# Nanobody substitutions at the surface of a Streptomyces dehydratase

Hydroxymyristoyl-ACP dehydratase from Streptomyces poses a mixed chemical problem: a binder must accommodate nonpolar side chains, charged groups and polar backbone within one site. All structures and outcomes here come from computational prediction, so real binding may differ.

Target sequence: MTALDKILHLTPGKRAVAVRNVTGTLPVFDSHFPRFPVLPGVLILDDIVRTARLAAPDAPSGTVWALADVRRVRYRHFAEPGDQLEITVDVTEATETSVTARAAVSVAGRDITTVRQLRLEPAGGGREAS

Starting nanobody (VHH): EVQLVESGGGLVQPGGSLTLSCAASGFTDDIIIMAWYRQAPGKKRELVAGVTSEGGRRYMDSVKGRFTISRDNAKNSVYLQMNSLRAEDTAVYYCAAIRSPPRLQWYWGQGTLVTVSS

Modelled complex:
């Protein structure tokens, strides 16, 4: 998985702001969609989740935060090669077993994607997809 | 079961037009992106056009101005109006849909053949 390009702000448990420069050769495509080009809009969701993991408090020992639910996702525009995405995640609630947050992704000061609510839950390191 | 069913392919002369349709069924979540891809013999599958749930659109450069993607959210359907068709547009066209999280999932149709030939 490709790391975010820069962390602009981080207050653990509260907020993270990160940057992703959109390129035509992003390596993460190879692991998700090996036989066809990926729409940049798909990467925005992955980038939101990565940023949300930064904003969240530490996950319970032996686990990682995994996306459990997303509500009210608004995809206004596709990201294009050459865009610089600014990804903002604000934690609205956190417990030992759940993190709830909102997110926005902007290009040049305009939101291209917003998420009203996302929720993370712990996932075990030994669990496999069925 | 999630299914995508394409229709509207066929044989057409250069300069002609076709409309491709794709109906999606079996989704319990919102479909956030619908798209058309195509694959010509001996080539990799490539994005032709995509449309977001809010109506944002993207086209590959070679089809801009000739193809129009549209989406009917009430019918879970996506359409591709193809005008000014060229021989290089000959391909199997696939409908794709991406469902809303928590797990990003792509669904593909079986494809519909478009042949542009004199």
């Amino acid at each position: 998985m490709t790391a975010l390009d820069k962390i602009l702000h981080l207050t653990p448990g509260k907020r993270a702001v990160a940057v992703r420069n959109v390129t035509g050769t992003l390596p993460v495509f190879d692991s998700h969609f090996p036989r066809f080009p990926v729409l940049p809009g798909v990467l925005i969701l992955d980038d939101i989740v990565r940023t949300a993991r930064l904003a969240a408090p530490d996950a319970p020992s032996g686990t990682v935060w995994a996306l459990a639910d997303v509500r009210r996702v608004r995809y206004r525009h596709f990201a294009e090669p050459g865009d610089q995405l600014e990804i903002t995640v604000d934690v609205t609630e956190a417990t030992e077993t759940s993190v709830t947050a909102r997110a926005a992704v902007s290009v040049a000061g305009r939101d291209i994607t917003t998420v009203r609510q996302l929720r993370l839950e712990p996932a075990g390191g030994g669990r496999e997809a069925s | 079961e999630v299914q995508l069913v394409e229709s509207g392919g066929g044989l057409v002369q250069p300069g002609g037009s076709l409309t491709l349709s794709c109906a999606a069924s079996g989704f319990t979540d919102d479909i956030i992106i619908m798209a058309w891809y195509r694959q010509a013999p001996g080539k990799k599958r490539e994005l032709v056009a995509g449309v977001t749930s809010e109506g944002g659109r993207r086209y590959m450069d070679s089809v801009k101005g000739r193809f129009t993607i549209s989406r009917d959210n009430a019918k879970n359907s996506v359409y591709l109006q193809m005008n000014s068709l060229r021989a290089e547009d000959t391909a199997v066209y696939y409908c794709a849909a991406i469902r809303s999280p928590p797990r990003l999932q792509w669904y593909w149709g079986q494809g519909t053949l478009v042949t542009v030939s004199s």

Numbering is sequential along each chain and follows no antibody scheme. Every substitution is in the binder, and each mutant is compared with the parent sequence, the best design up to that point.

## Ser53→Asn

Ser53→Asn, in CDR2, is expected to enhance affinity. Serine only grazes target Val73 and Tyr75, whereas asparagine hydrogen-bonds to the backbone of both. The amide's longer reach apparently outweighs the loss of a salt bridge between binder Glu54 and target Arg74. This mutant becomes the parent sequence.

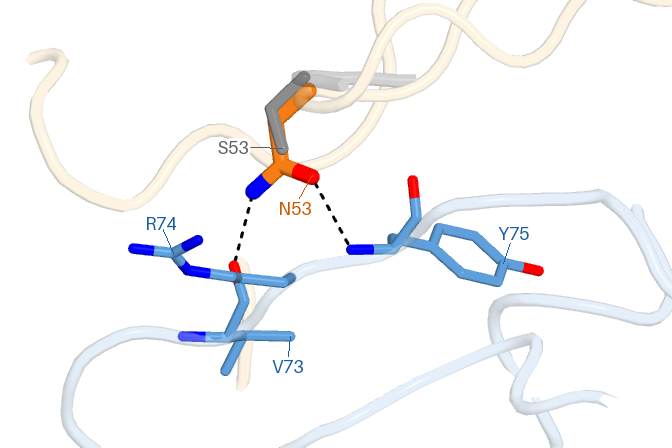
Ser53→Asn beside target Val73, Arg74 and Tyr75, with the old side chain gray, the new one orange and target residues blue. Dashes in these pictures mark polar contacts in a single prediction; some don't hold up in repeat predictions, and the text doesn't count them.

## Gly56→Ser

Gly56→Ser, also in CDR2, is predicted to diminish binding. Glycine makes a backbone hydrogen bond with target Arg76 that serine lacks. The binder also shifts, separating its Ile33 from target Phe78 and its Leu47 from target Leu39. The loop may need the conformational freedom of glycine, which is retained.

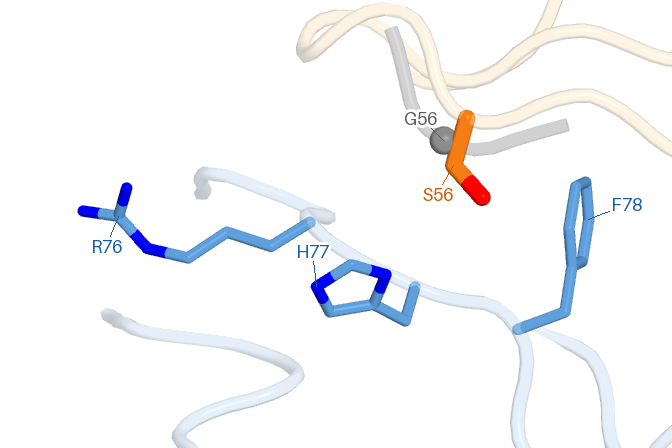
Gly56→Ser near target Arg76, His77 and Phe78.

## Arg58→Trp

For Arg58→Trp in CDR2, the predicted effect is negative. Both side chains rest against target Phe78, but the neutral indole merely contacts target Glu80 where arginine forms a salt bridge. Losing that charge pair is the likely cost, and arginine stays.

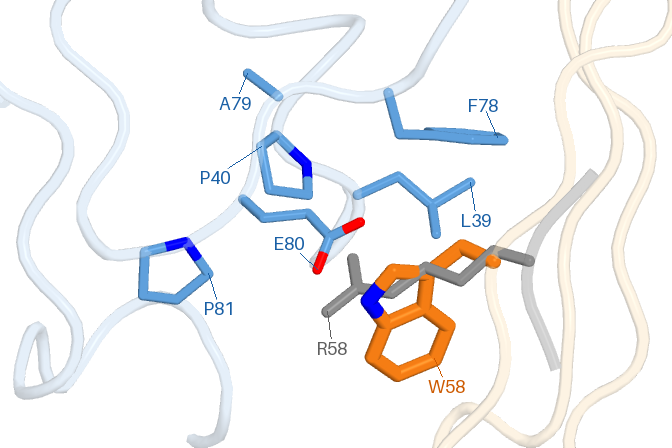
Arg58→Trp with target residues including Phe78 and Glu80.

## Ile33→Tyr, Thr52→Ile and Pro101→Met

Together, Ile33→Tyr (CDR1), Thr52→Ile (CDR2) and Pro101→Met (CDR3) are expected to reduce affinity sharply. In the parent sequence, Ile33 lies against target Leu39, Tyr75 and Phe78, Thr52 hydrogen-bonds to the target Tyr75 backbone, and Pro101 meets target Leu45. Removing the hydroxyl or crowding this patch could hurt, but the mutant has no reliable pose to inspect and is dropped.

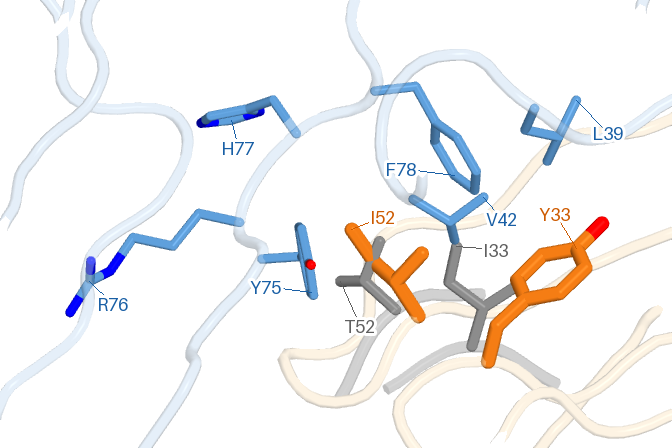
Thr52→Ile and Ile33→Tyr near target Leu39, Tyr75 and Phe78.

## Glu54→Asp

Shortening a CDR2 side chain through Glu54→Asp is predicted to diminish binding. Aspartate still contacts target Arg74, Tyr75 and Arg76, and even restores the Arg74 salt bridge. However, the backbone hydrogen bond to target Tyr75 disappears, as does packing between that tyrosine and binder Ile33. These contacts seem to matter more than the charge pair, and glutamate is kept.

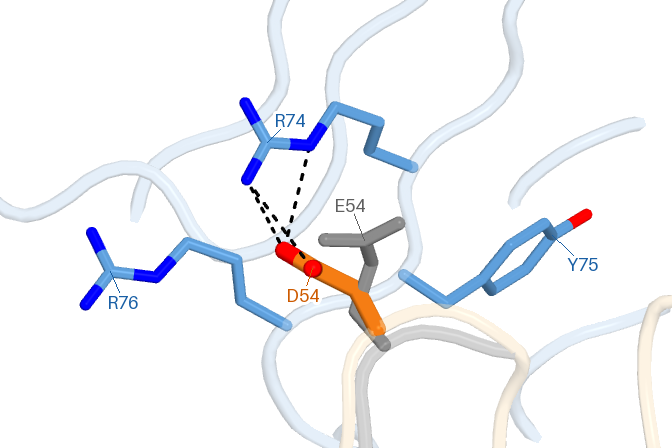
Glu54→Asp alongside target Arg74, Tyr75 and Arg76.

## Val51→Met

Val51→Met in CDR2 leaves predicted binding essentially unchanged. Either residue only brushes target Phe78, so the extra length appears to add nothing. The parent sequence stands.

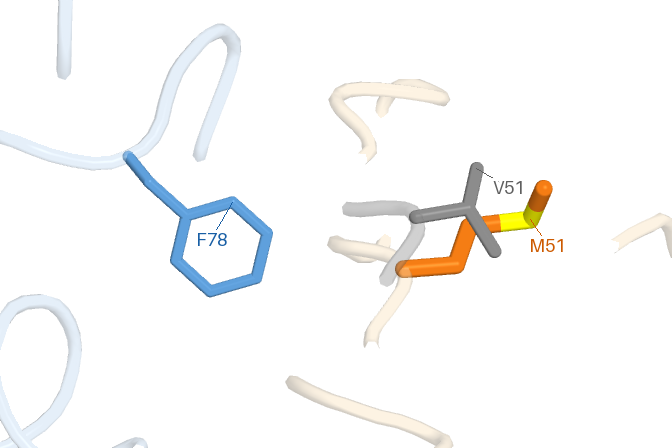
Val51→Met near target Phe78.

## Arg58→Tyr, Ile98→Thr and Pro102→Val

Combining Arg58→Tyr with Ile98→Thr and Pro102→Val in CDR3 has a strongly negative predicted effect. The original residues provide, respectively, the salt bridge to target Glu80, contact with target Val42, and contact with target Leu67 and Ala68. Lost charge plausibly contributes, as with tryptophan at position 58, but the mutant cannot be placed confidently and the cause is unresolved. None is adopted.

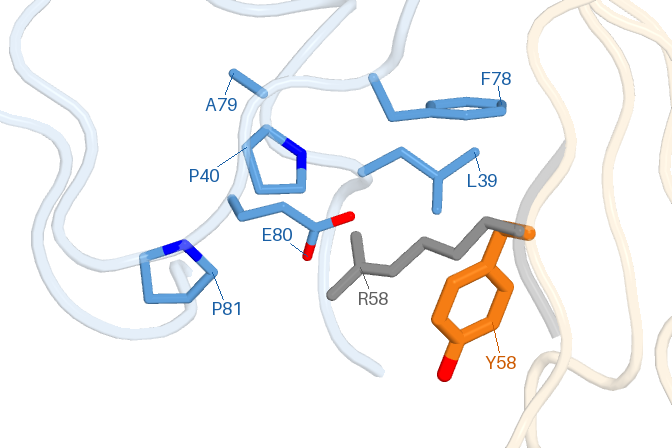
Arg58→Tyr, overlaid on the parent pose, near target Phe78 and Glu80.

## Leu104→Trp

With Leu104→Trp in CDR3, expected affinity stays about the same. Leucine skims target Val42, while tryptophan reaches target Leu45. Binder Glu54 also regains its salt bridge, and binder Pro101 meets target Val70. The added contacts do not explain the neutral result, and the substitution is set aside.

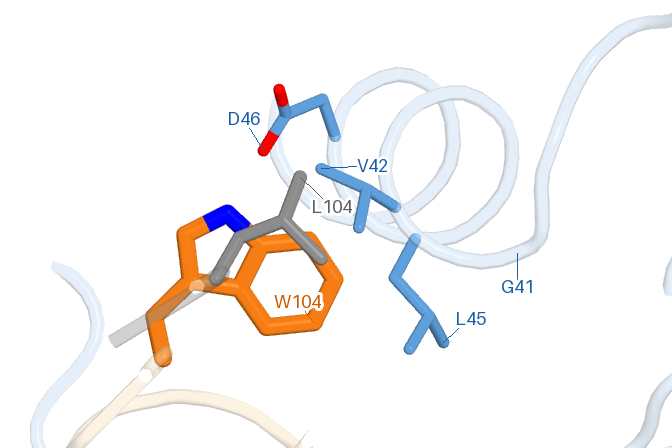
Leu104→Trp near target Val42 and Leu45.

## Asn53→Ile, Arg57→Val and Pro101→Trp

The mutant carrying Asn53→Ile and Arg57→Val in CDR2 plus Pro101→Trp is predicted to diminish binding greatly. Isoleucine lacks the amide that engages the target backbone at Val73 and Tyr75. Binder Arg57 has only marginal contact to lose, while tryptophan adds bulk where proline meets target Leu45. No dependable pose emerges, no single cause can be assigned, and all are rejected.

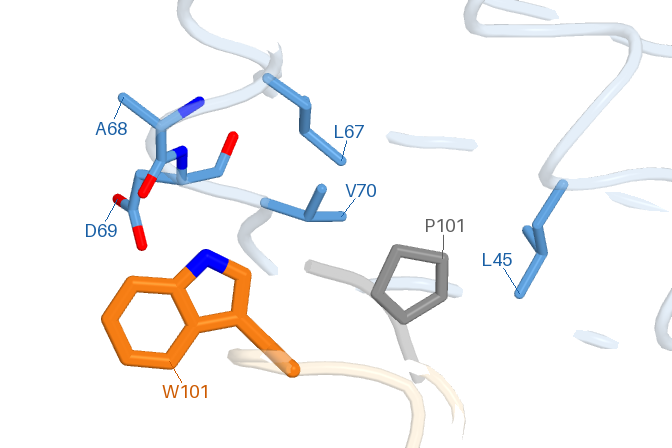
Pro101→Trp, overlaid on the parent pose, near target Leu45, Leu67 and Val70.

## Ile32→Trp, Ile33→Tyr and Pro101→Leu

Ile32→Trp and Ile33→Tyr in CDR1, with Pro101→Leu, are expected to reduce affinity severely. Binder Ile32 normally fits against target Leu45 and Val73, beside the patch covered by binder Ile33. Large rings may overfill this space, although the uncertain structure and simultaneous changes leave that unproven. The parent sequence is retained.

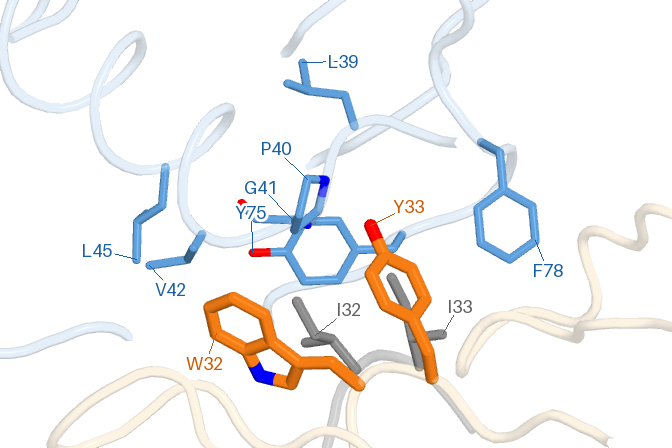
Ile33→Tyr and Ile32→Trp near target Leu39, Leu45, Tyr75 and Phe78.

## Ser100→Ile, Pro101→Gly and Leu104→Gln

In CDR3, Ser100→Ile, Pro101→Gly and Leu104→Gln are jointly predicted to boost binding. Isoleucine settles against target Leu45, which serine scarcely reaches, while glycine gives up proline's contact there. Binder Gln104 and Trp106 now meet target Phe33, and binder Ile98 leaves target Val42. The rearranged packing probably fits better, though no substitution can be credited alone. All three enter the parent sequence.

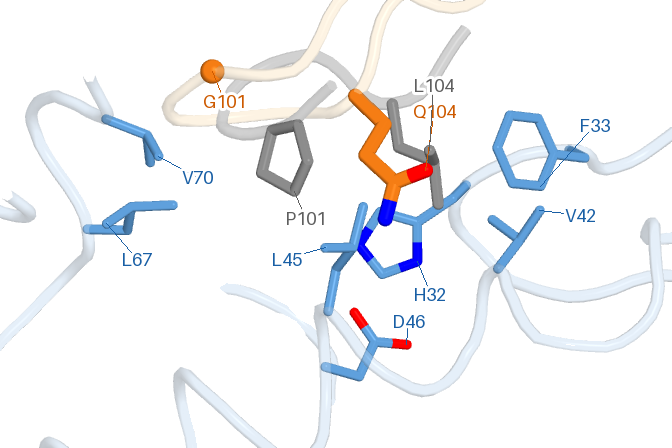
Leu104→Gln and Pro101→Gly near target Phe33, Val42, Leu45 and Leu67.

## Gly50→Lys

The predicted effect of Gly50→Lys in CDR2 is negative. Glycine sits loosely by target Leu39 and Phe78, whereas lysine presses against Phe78. Binder Trp106 also moves from target Phe33 to Pro37. A charge in such nonpolar surroundings may be costly, and glycine remains.

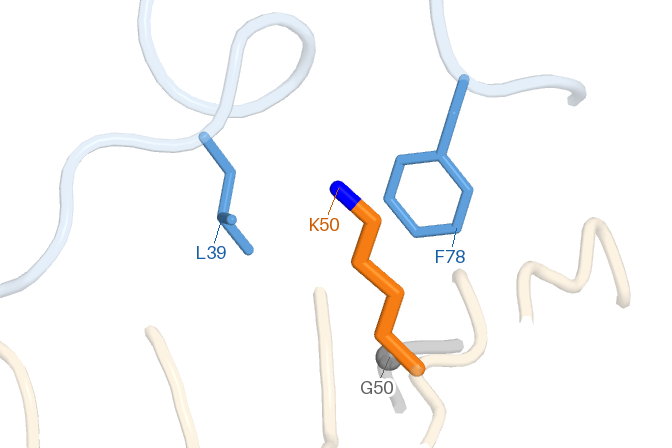
Gly50→Lys beside target Leu39 and Phe78.

## Ile100→Trp

Ile100→Trp is expected to enhance affinity. Isoleucine contacts only target Leu45, but the indole spans the target's helical Ile44, Leu45 and Ile48 and its strand residues Val73, Tyr75 and Val115. Filling this hydrophobic pocket likely more than offsets the lost contact between binder Pro102 and target Leu67. Tryptophan is carried forward.

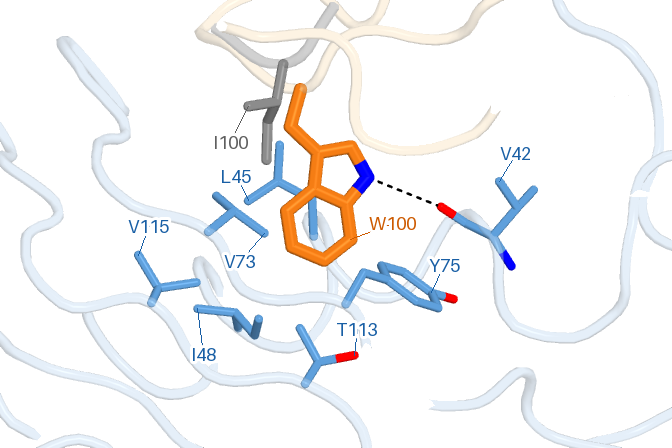
Ile100→Trp among target Leu45, Ile48, Val73, Tyr75 and Val115.

## Trp100→Ser

Trp100→Ser is predicted to diminish binding. Of tryptophan's partners, the small polar side chain keeps only target Val73, presumably leaving much of the pocket unfilled. The parent sequence is unchanged.

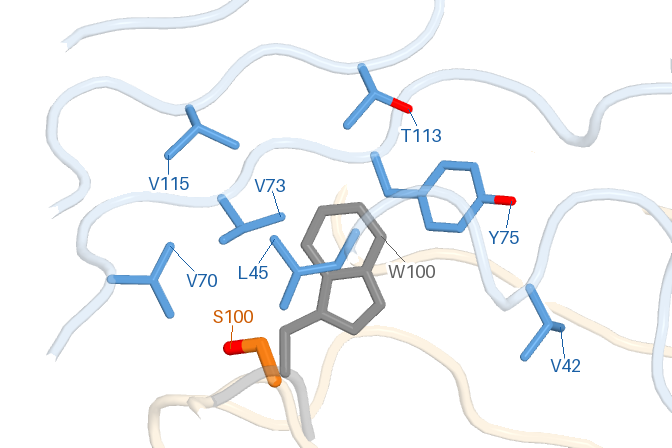
Trp100→Ser among target Leu45, Val73, Tyr75 and Val115.

## Trp100→Glu

For Trp100→Glu, the predicted effect is strongly negative. Glutamate abandons most pocket contacts, lying against target Arg71 and Val73 and hydrogen-bonding to the target backbone at Arg72 and Val73. Binder Arg58 also gains a hydrogen bond to the target Ala79 backbone. These polar bonds apparently cannot replace hydrophobic burial, and the mutant is discarded.

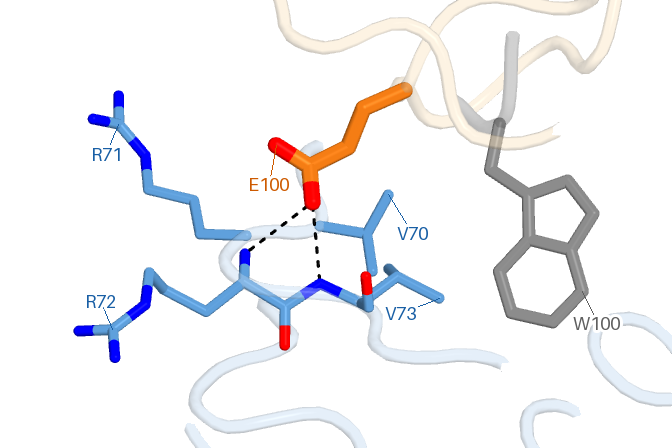
Trp100→Glu near target Arg71, Arg72 and Val73, with the parent binder overlaid on the mutant's pose.

## Arg57→Ile

Arg57→Ile has a neutral predicted effect. Both residues make only glancing contact with target Phe78, suggesting that this CDR2 side chain contributes little. Arginine is kept.

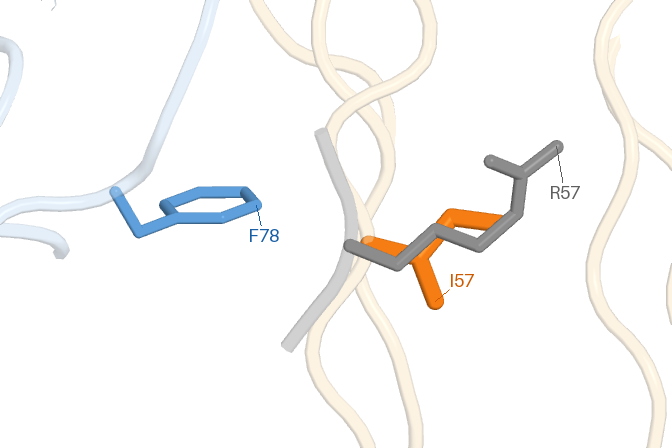
Arg57→Ile near target Phe78.

## What this target wants from a binder

The best design carries Ser53→Asn, Ser100→Trp, Pro101→Gly and Leu104→Gln. Its interface is confidently modelled, and it is predicted to bind far better than the starting nanobody.

Final sequence: EVQLVESGGGLVQPGGSLTLSCAASGFTDDIIIMAWYRQAPGKKRELVAGVTNEGGRRYMDSVKGRFTISRDNAKNSVYLQMNSLRAEDTAVYYCAAIRWGPRQQWYWGQGTLVTVSS

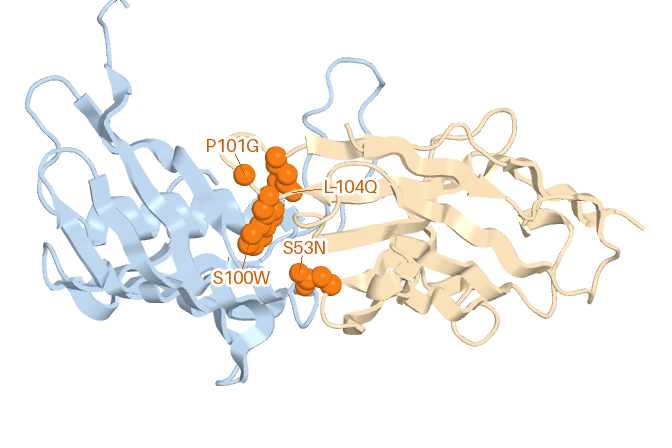
The final complex, with the target pale blue, the binder pale orange and side chains that differ from the start as orange spheres.

The predictions favor a large hydrophobic side chain at binder position 100, with tryptophan the best tried, in the pocket between the target's helix and strands. They also favor hydrogen bonds from binder Thr52, Asn53 and Glu54 to the target backbone around Tyr75, and a positive Arg58 opposite target Glu80. Aliphatic Ile32 and Ile33 in the binder cover target Val73, Tyr75 and Phe78, while binder positions 51 and 57 tolerate the single substitutions tried.

The predictions disfavor small polar or acidic residues at binder position 100, lysine at 50, aspartate at 54, serine at 56 and loss of charge at 58. Bulky aromatics in CDR1 are also suspect, although they appear only alongside other substitutions.